The target was a GIY-YIG nuclease family protein from a Myxococcaceae bacterium. Its binding site consisted mostly of loops, with a few strand residues and a helical lysine, and mixed charged side chains with hydrophobic ones.

The target sequence: MDTPTPPRDEPADLTLPDTLDPRHAALLREHGFEDAGTIAKVLSTDSYDLMRLIYAIVNPEGTAIVYLGGTEAGRDLRGRLRNHLRDRAKIHHVERESFVYVHIMLTEYVVIHHFHEDTGALPVCNKRKAGFY

The binder was an antibody Fv, with heavy (HC) and light (LC) chains each numbered sequentially: VH: DVQLQESGPSLVKPSQTLSLTCSVTGDSITFNFWSWIRKFPGNRLEYMGYVLNSGFTYYNPSLKSRISITRDTSKNQYYLDLNSVTTEDTATYYCANIALIYWGQGTLVTVSA VL: DIVLTQSPATLSVTPGNSVSLSCRASQSLKGNLHWYQQKSHESPRLLIKYASERLSGIPSRFRGRGRGTRFRLSINSVETEDFGMYFCQQFYERPLTFGGGTKLEIK

Backbone model:
Amino acid sequence: MDTPTPPRDEPADLTLPDTLDPRHAALLREHGFEDAGTIAKVLSTDSYDLMRLIYAIVNPEGTAIVYLGGTEAGRDLRGRLRNHLRDRAKIHHVERESFVYVHIMLTEYVVIHHFHEDTGALPVCNKRKAGFY
Amino acid sequence: DVQLQESGPSLVKPSQTLSLTCSVTGDSITFNFWSWIRKFPGNRLEYMGYVLNSGFTYYNPSLKSRISITRDTSKNQYYLDLNSVTTEDTATYYCANIALIYWGQGTLVTVSA
Amino acid sequence: DIVLTQSPATLSVTPGNSVSLSCRASQSLKGNLHWYQQKSHESPRLLIKYASERLSGIPSRFRGRGRGTRFRLSINSVETEDFGMYFCQQFYERPLTFGGGTKLEIK
């Protein structure tokens, strides 16, 4: 074992749109979300398949979290995103250019609850307040 | 396609640190998270842990104080360090994406005096 | 930790016959159970995701079923390339765990 220790990156801060509501940005940073790119990029890969995760969708303008959800029901993130894109009630909020952030193993109930506590409302594309499950 | 290749020593002495490198190539490399898995003699698989793009890690509690998983994103390389090894750490070591869809070929590491 | 118990440990079969492999979880996974095949000198290969969904390119003779704590993998009309190890795996909770495996071997 005589090879030099390779250099290692420092942990990177989460990069978010500058236009994002500061309360929404804080929620993503405080819960440790990762940038998954746009919906279009997630649909082009199997990188998030088989994962129990929570995701946040930010509108194409990068101004607000418009949906918080999870993949617990046995569907991959890609399948969930395809359903969102087909939902005509979400036009202008959820499009292929919308941004996706993911968190492994945090429950969506906690994040939706904190969003409501911080902002006084649910994300615009969430139809009901999360309760205790 | 994503391709993974493990590299490192095949023989490590007890009490030393086992250090392995996973080199990742392919078009989708920046949208994956990486993990290490090992297979013991007798075919038991153990998930060791993962590193996220942010640098956050998760380690199996069975390995907690002995394991470090790190990354060098400029080289698309991911590293496993396992400290204070014993003969019980003899195994085939795999790197894989966190979803366990893409796997490296595996590298056998023998811990022996 | 979620314990996955696979049975039998070894299953001997004559090619052409059908087999069924069992995986039992120590707590409900709902449908979050995945099946892998590992042939000698190869890396594990994902066969079935979410208990029953075959990946592209997996022959239809492989069928998965189950939900909750009891899961099965069936192989109808076993072919010679099917021999090897089969593992169930969960990532419903951390740590990610595997079953102990079932070795499918020629009778």

All structures and binding effects here were computed, and would take experiments to confirm. Each variant was compared with the parent sequence, the best design up to that point.

## Variant 1: LC 50

A first look at LC tyrosine 50 to leucine predicted a large loss of binding. In CDR-L2, the tyrosine had lain against target Leu50, Gly74, Arg75 and Asp76, hydrogen bonding to Asp76 and the Leu50 backbone. With leucine, the complex could not be modelled reliably, so the missing ring was only a plausible explanation.

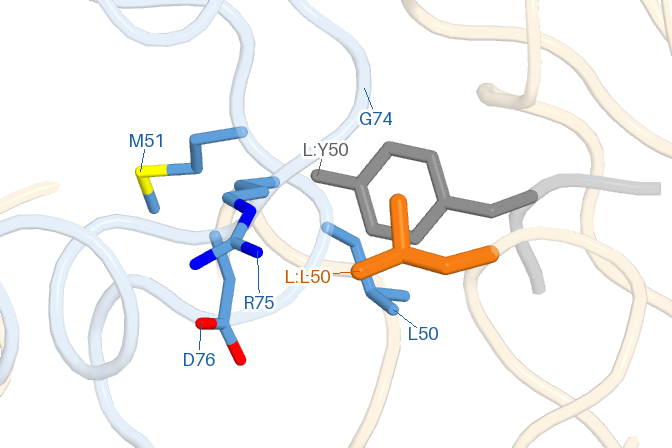
LC tyrosine 50 to leucine near target Leu50 and Gly74 to Asp76, with the old side chain gray, the new one orange and target residues blue. In every panel, a dashed line is a polar contact in that particular model; some don't hold up in repeat predictions, and the text doesn't count them.

## Variant 2: LC 32 and 91

With LC asparagine 32 to tyrosine and LC phenylalanine 91 to proline, predicted affinity came out ahead. In CDR-L1, the asparagine had only grazed target Glu72 and Gly74. Tyrosine reached target Arg52, Glu72 and Ala73, and hydrogen bonded to Thr71 and the backbone from Thr71 to Ala73. In CDR-L3, proline gave up most of the phenylalanine's contact with target Met105.

This comparison could not divide the credit, and both substitutions entered the parent sequence.

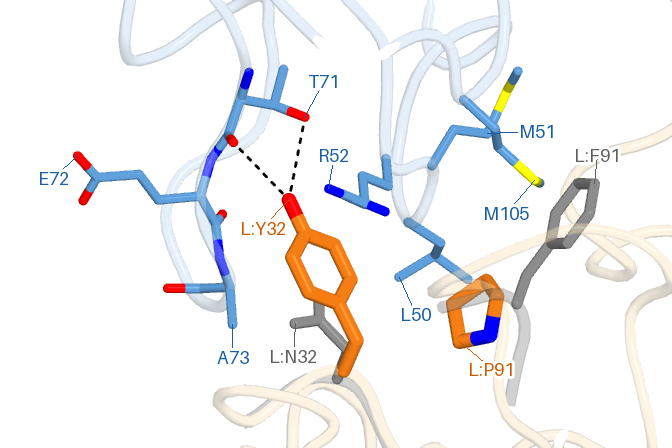
LC asparagine 32 to tyrosine and phenylalanine 91 to proline, with target Arg52, Thr71 to Ala73 and Met105.

## Variant 3: HC 33

HC phenylalanine 33 to leucine was classed as neutral for predicted affinity. The CDR-H1 ring had touched target Glu34, Tyr48, Val102 and Ile104, whereas leucine kept only Tyr48. The contacts did not explain this tolerance, and phenylalanine stayed.

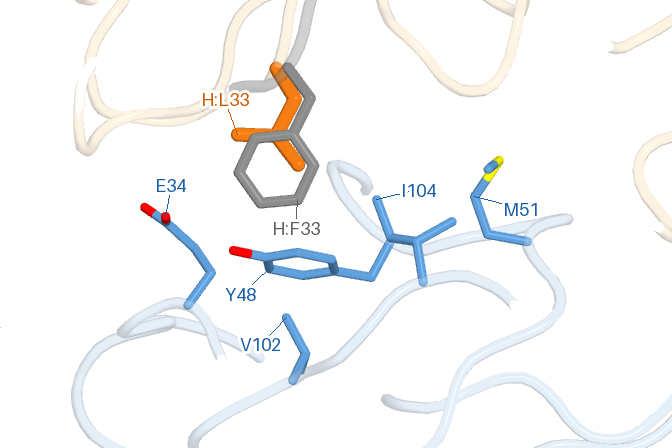
HC phenylalanine 33 to leucine, with target Glu34, Tyr48, Val102 and Ile104.

## Variant 4: HC 99 and LC 92

Together, HC alanine 99 to isoleucine and LC tyrosine 92 to aspartate seemed, in the prediction, to hurt binding badly. The CDR-H3 alanine had rested on target Met51, and isoleucine also reached Asp46, Asp49 and Leu50. In CDR-L3, aspartate kept a backbone hydrogen bond to target Arg52 but traded ring contact for a salt bridge.

Hydrophobic bulk beside acidic residues could have been costly, as could losing the ring. Neither substitution was kept.

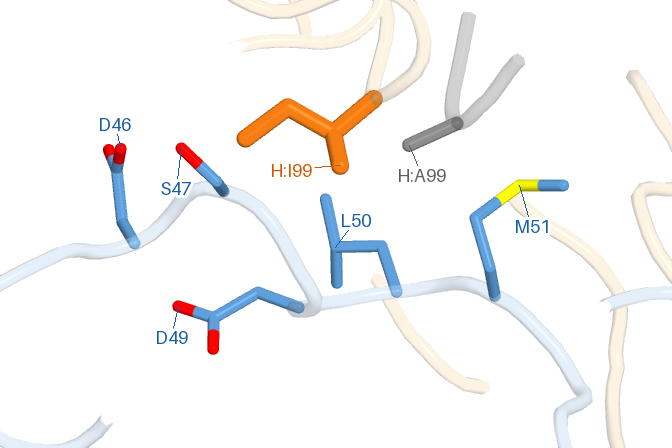
HC alanine 99 to isoleucine, with target Asp46, Asp49, Leu50 and Met51.

## Variant 5: LC 92

For LC tyrosine 92 to tryptophan, predicted affinity came out even with the parent sequence. Both rings lay against target Arg52, and the backbone hydrogen bond persisted. Either flat aromatic face apparently suited the arginine, and tyrosine remained.

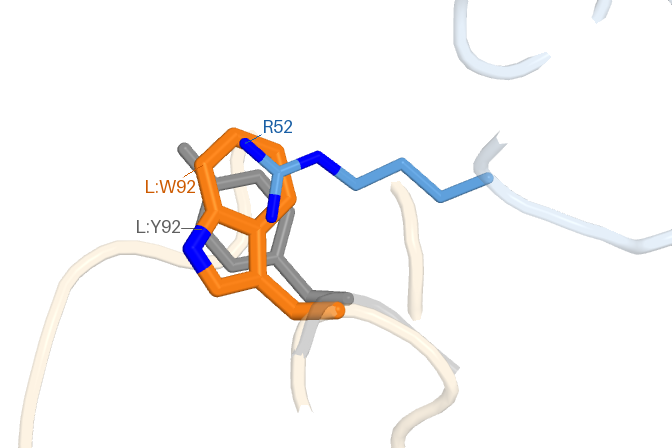
LC tyrosine 92 to tryptophan, with target Arg52.

## Variant 6: LC 31 and 50

LC glycine 31 to glutamine with LC tyrosine 50 to phenylalanine was predicted to be affinity-reducing. Glutamine pressed against target Ala73, which glycine had only brushed. Phenylalanine retained target Leu50 but lost the tyrosine's hydrogen bonds and its contacts with Ala73, Gly74 and Asp76. Either change could have been responsible, and both were dropped.

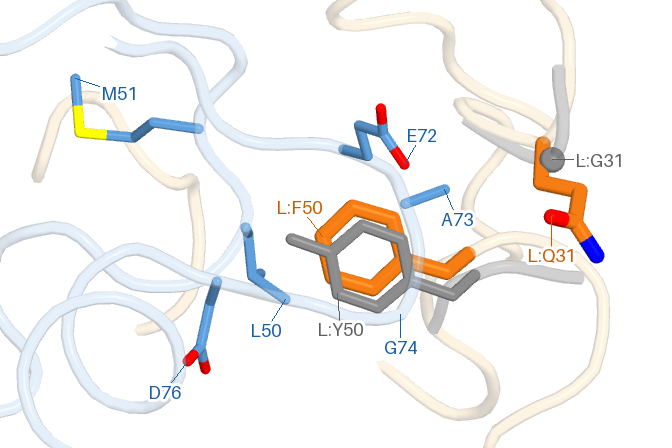
LC glycine 31 to glutamine and tyrosine 50 to phenylalanine, with target Leu50, Ala73, Gly74 and Asp76.

## Variant 7: HC 31

HC phenylalanine 31 to tyrosine seemed to leave predicted binding unchanged. This CDR-H1 position still leaned on target Lys41, although its backbone hydrogen bond to target Ser47 disappeared. The added hydroxyl found no partner on the target, and the parent sequence stood.

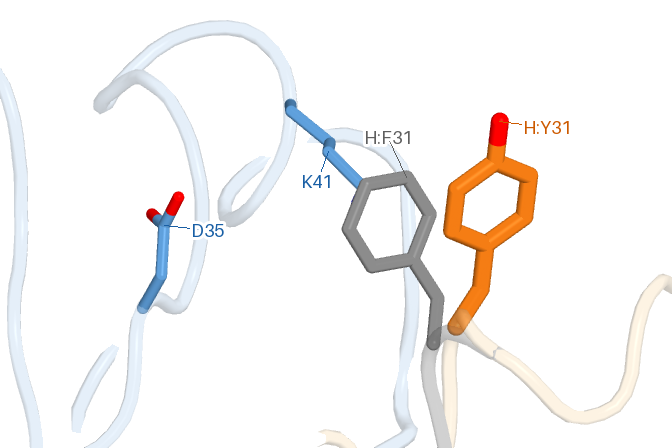
HC phenylalanine 31 to tyrosine, with target Asp35 and Lys41.

## Variant 8: LC 91 and 92

With LC proline 91 to phenylalanine and LC tyrosine 92 to tryptophan, predicted affinity fell behind. Phenylalanine met target Leu50, Met51 and Met105, far more contact than proline had made, while tryptophan preserved the interactions with target Arg52.

Because tryptophan alone had been neutral, the loss pointed to phenylalanine. Proline, which stayed, may have favored a better loop shape.

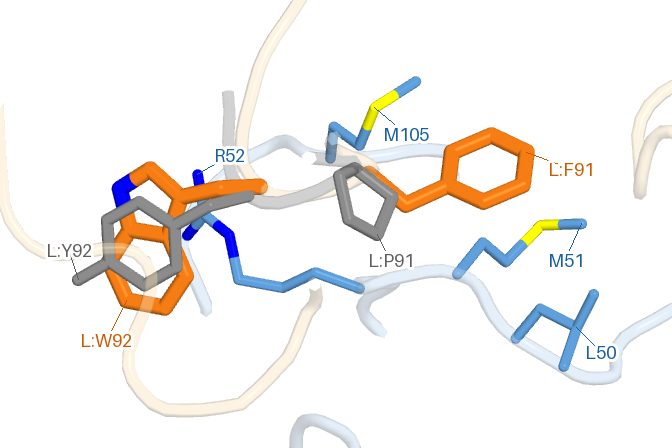
LC proline 91 to phenylalanine and tyrosine 92 to tryptophan, with target Leu50 to Arg52 and Met105.

## Variant 9: LC 32

LC tyrosine 32 to aspartate was classed as lowering predicted affinity. Aspartate touched only target Ala73, abandoning the hydrogen bonds along that loop, and LC His34 and LC Tyr50 lost theirs to the target Leu50 backbone. The shorter side chain probably lacked the reach, and its charge may have been unwelcome near target Glu72. Tyrosine stayed.

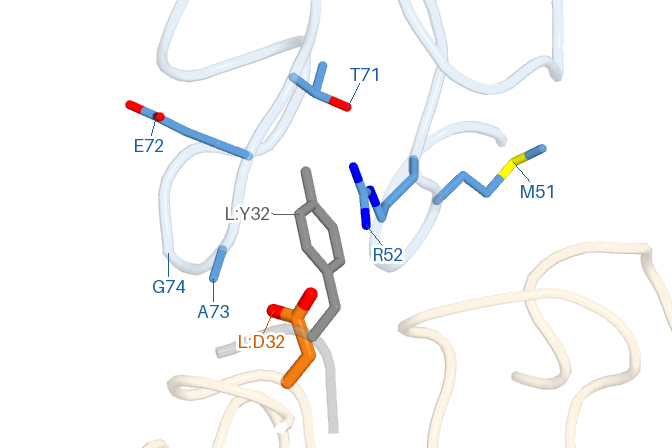
LC tyrosine 32 to aspartate, with target Arg52 and Thr71 to Gly74.

## Variant 10: LC 50 and 92

Changing LC tyrosine 50 to asparagine and LC tyrosine 92 to asparagine appeared to weaken predicted binding sharply. The asparagines merely skimmed target Gly74 and Arg52, respectively, and the antibody shifted on the target. Small amides apparently could not replace the broad rings, though their separate costs were unresolved. Both tyrosines remained.

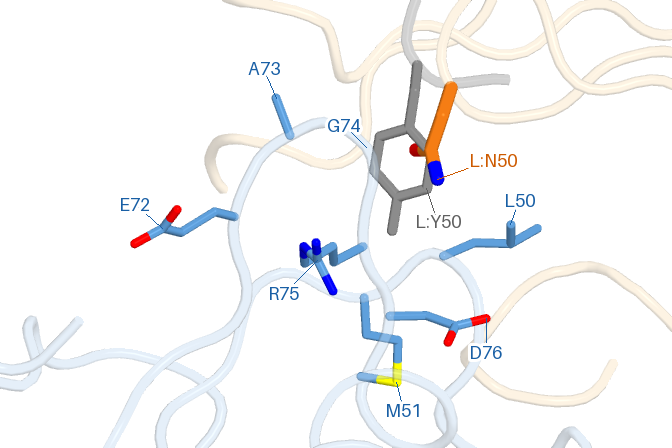
LC tyrosine 50 to asparagine, with target Leu50 and Ala73 to Asp76.

## Variant 11: HC 99

For HC alanine 99 to valine, predicted affinity trailed the parent sequence. Valine kept target Met51 and added contact with Asp49. As with isoleucine earlier, a branched hydrophobic group may have crowded this spot or shielded the carboxylate from water. Alanine stayed.

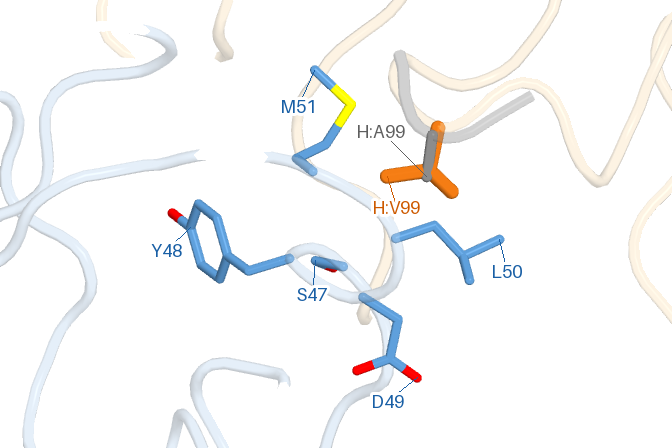
HC alanine 99 to valine, with target Asp49, Leu50 and Met51.

## Variant 12: LC 31 and 92

LC glycine 31 to lysine with LC tyrosine 92 to phenylalanine fell into the affinity-reducing class of predictions. Lysine, like glycine, scarcely reached target Ala73, and phenylalanine held on to target Arg52. However, LC Tyr32 lost hydrogen bonds to target Thr71 and the Glu72 backbone. Replacing its flexible glycine neighbor might have disturbed it, but neither substitution was isolated, and neither was kept.

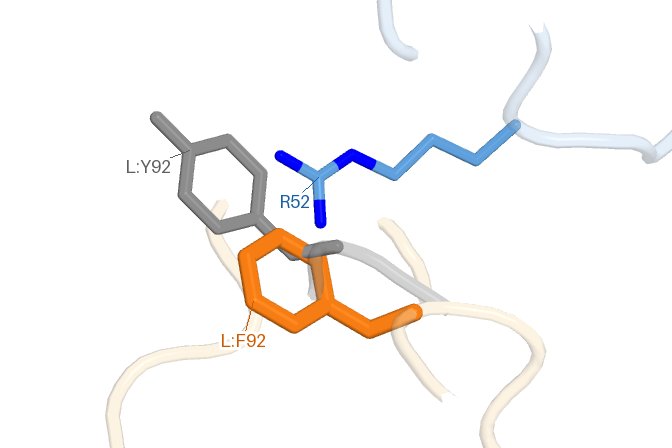
LC tyrosine 92 to phenylalanine, with target Arg52.

## Variant 13: LC 50

LC tyrosine 50 to methionine looked severely harmful to predicted binding. As with leucine, no trustworthy bound arrangement emerged. Hydrophobicity alone seemed insufficient to replace the ring between target Leu50 and Asp76, so tyrosine remained.

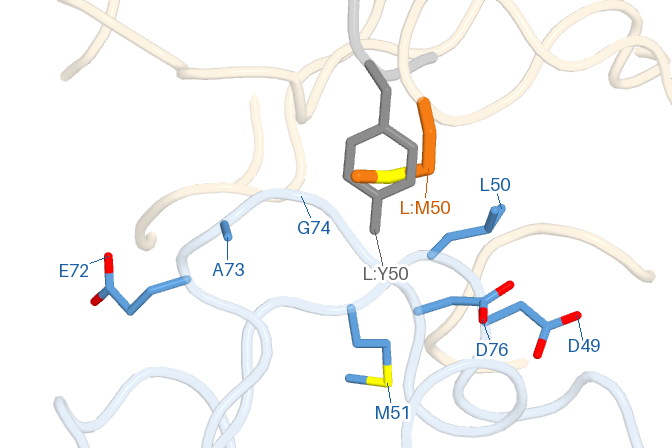
LC tyrosine 50 to methionine, with target Leu50, Ala73, Gly74 and Asp76.

## Variant 14: HC 98

With HC isoleucine 98 to valine, predicted affinity moved ahead. The CDR-H3 isoleucine had sat against target Met51 and Ile104, which valine only grazed, while framework LC Leu46 gained contact with target Leu50. The smaller side chain may have let the surfaces settle together better. Valine joined the parent sequence.

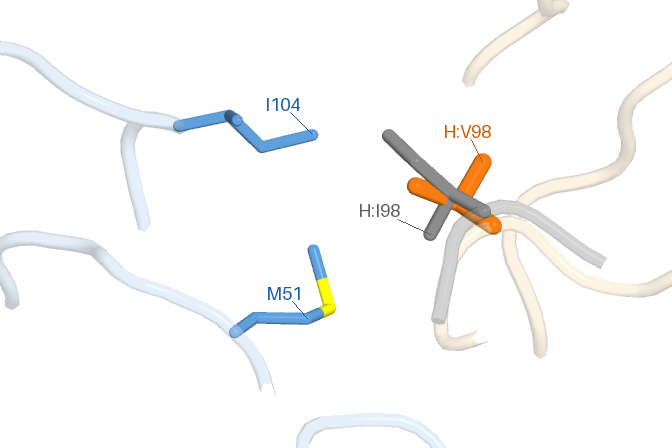
HC isoleucine 98 to valine, with target Met51 and Ile104.

## Variant 15: LC 50

LC tyrosine 50 to phenylalanine, now alone, was predicted to be affinity-neutral. The hydrogen bonds vanished, but the ring still covered target Leu50, Ala73, Gly74 and Asp76, suggesting that it mattered more than the hydroxyl. This cast suspicion on LC Gln31 in the earlier pairing, although the parent sequence had since changed. Tyrosine was retained.

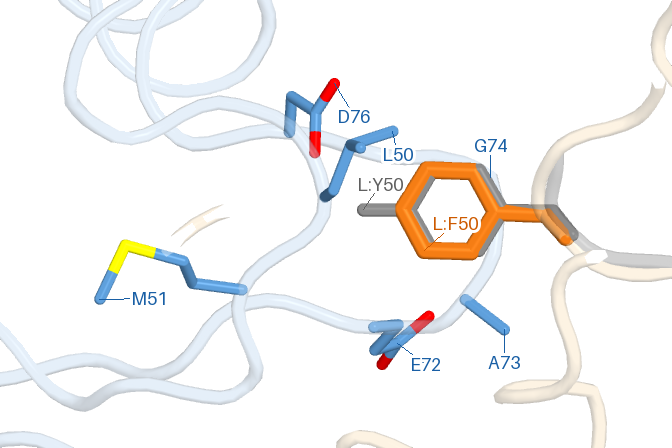
LC tyrosine 50 to phenylalanine, with target Leu50, Ala73, Gly74 and Asp76.

## Variant 16: HC 31

HC phenylalanine 31 to leucine seemed neutral for predicted binding. Leucine preserved both the contact with target Lys41 and the backbone hydrogen bond to Ser47, so a ring appeared unnecessary here. The parent sequence was unchanged.

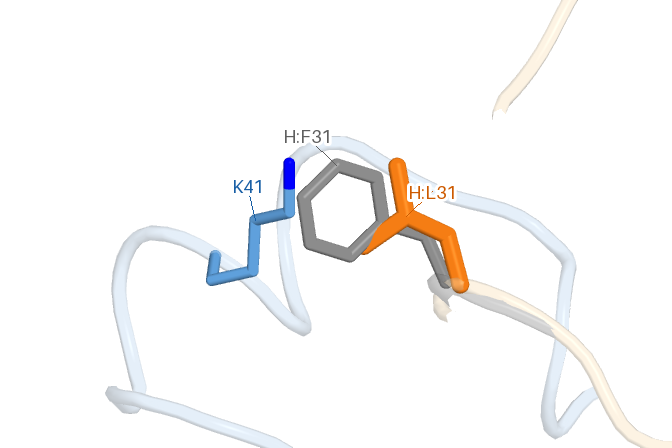
HC phenylalanine 31 to leucine, with target Lys41.

## The resulting design

The best design was variant 14, carrying LC Tyr32, LC Pro91 and HC Val98. It was predicted to bind far better than the starting antibody, with moderate confidence in the modelled interface.

Its sequences: VH: DVQLQESGPSLVKPSQTLSLTCSVTGDSITFNFWSWIRKFPGNRLEYMGYVLNSGFTYYNPSLKSRISITRDTSKNQYYLDLNSVTTEDTATYYCANVALIYWGQGTLVTVSA VL: DIVLTQSPATLSVTPGNSVSLSCRASQSLKGYLHWYQQKSHESPRLLIKYASERLSGIPSRFRGRGRGTRFRLSINSVETEDFGMYFCQQPYERPLTFGGGTKLEIK

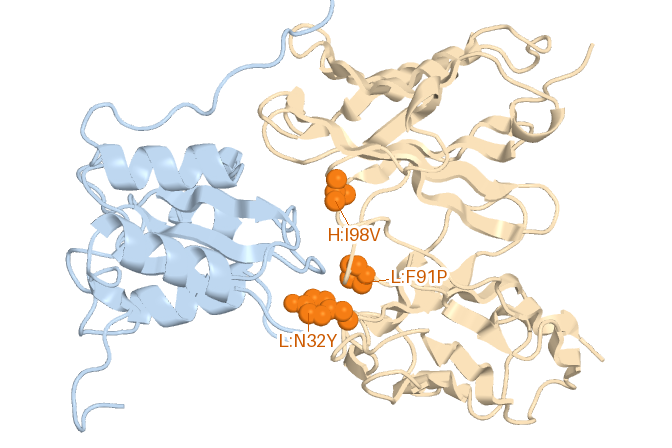
The whole final complex, with the target pale blue, the binder pale orange and side chains that differ from the start as orange spheres.

## What the target favored

The predictions favored aromatic LC residues against the target's loops: tyrosine at 32 to hydrogen bond along Thr71 to Ala73, tyrosine or phenylalanine at 50 between Leu50 and Asp76, and tyrosine or tryptophan at 92 against Arg52. Near target Met51 and Met105, they favored compact residues, namely HC Val98, HC Ala99 and LC Pro91.

HC 31 and 33 tolerated leucine. HC Ser54 against target Glu34, and the HC framework salt bridges to target Arg8 and Asp9, were present in the final model but went untested.

The predictions argued against nonaromatic residues at LC 50, aspartate at LC 32 and extra bulk at HC 99 or LC 91. More tentatively, since the evidence came from paired substitutions, they discouraged replacing LC Gly31 or putting a small polar residue at LC 92.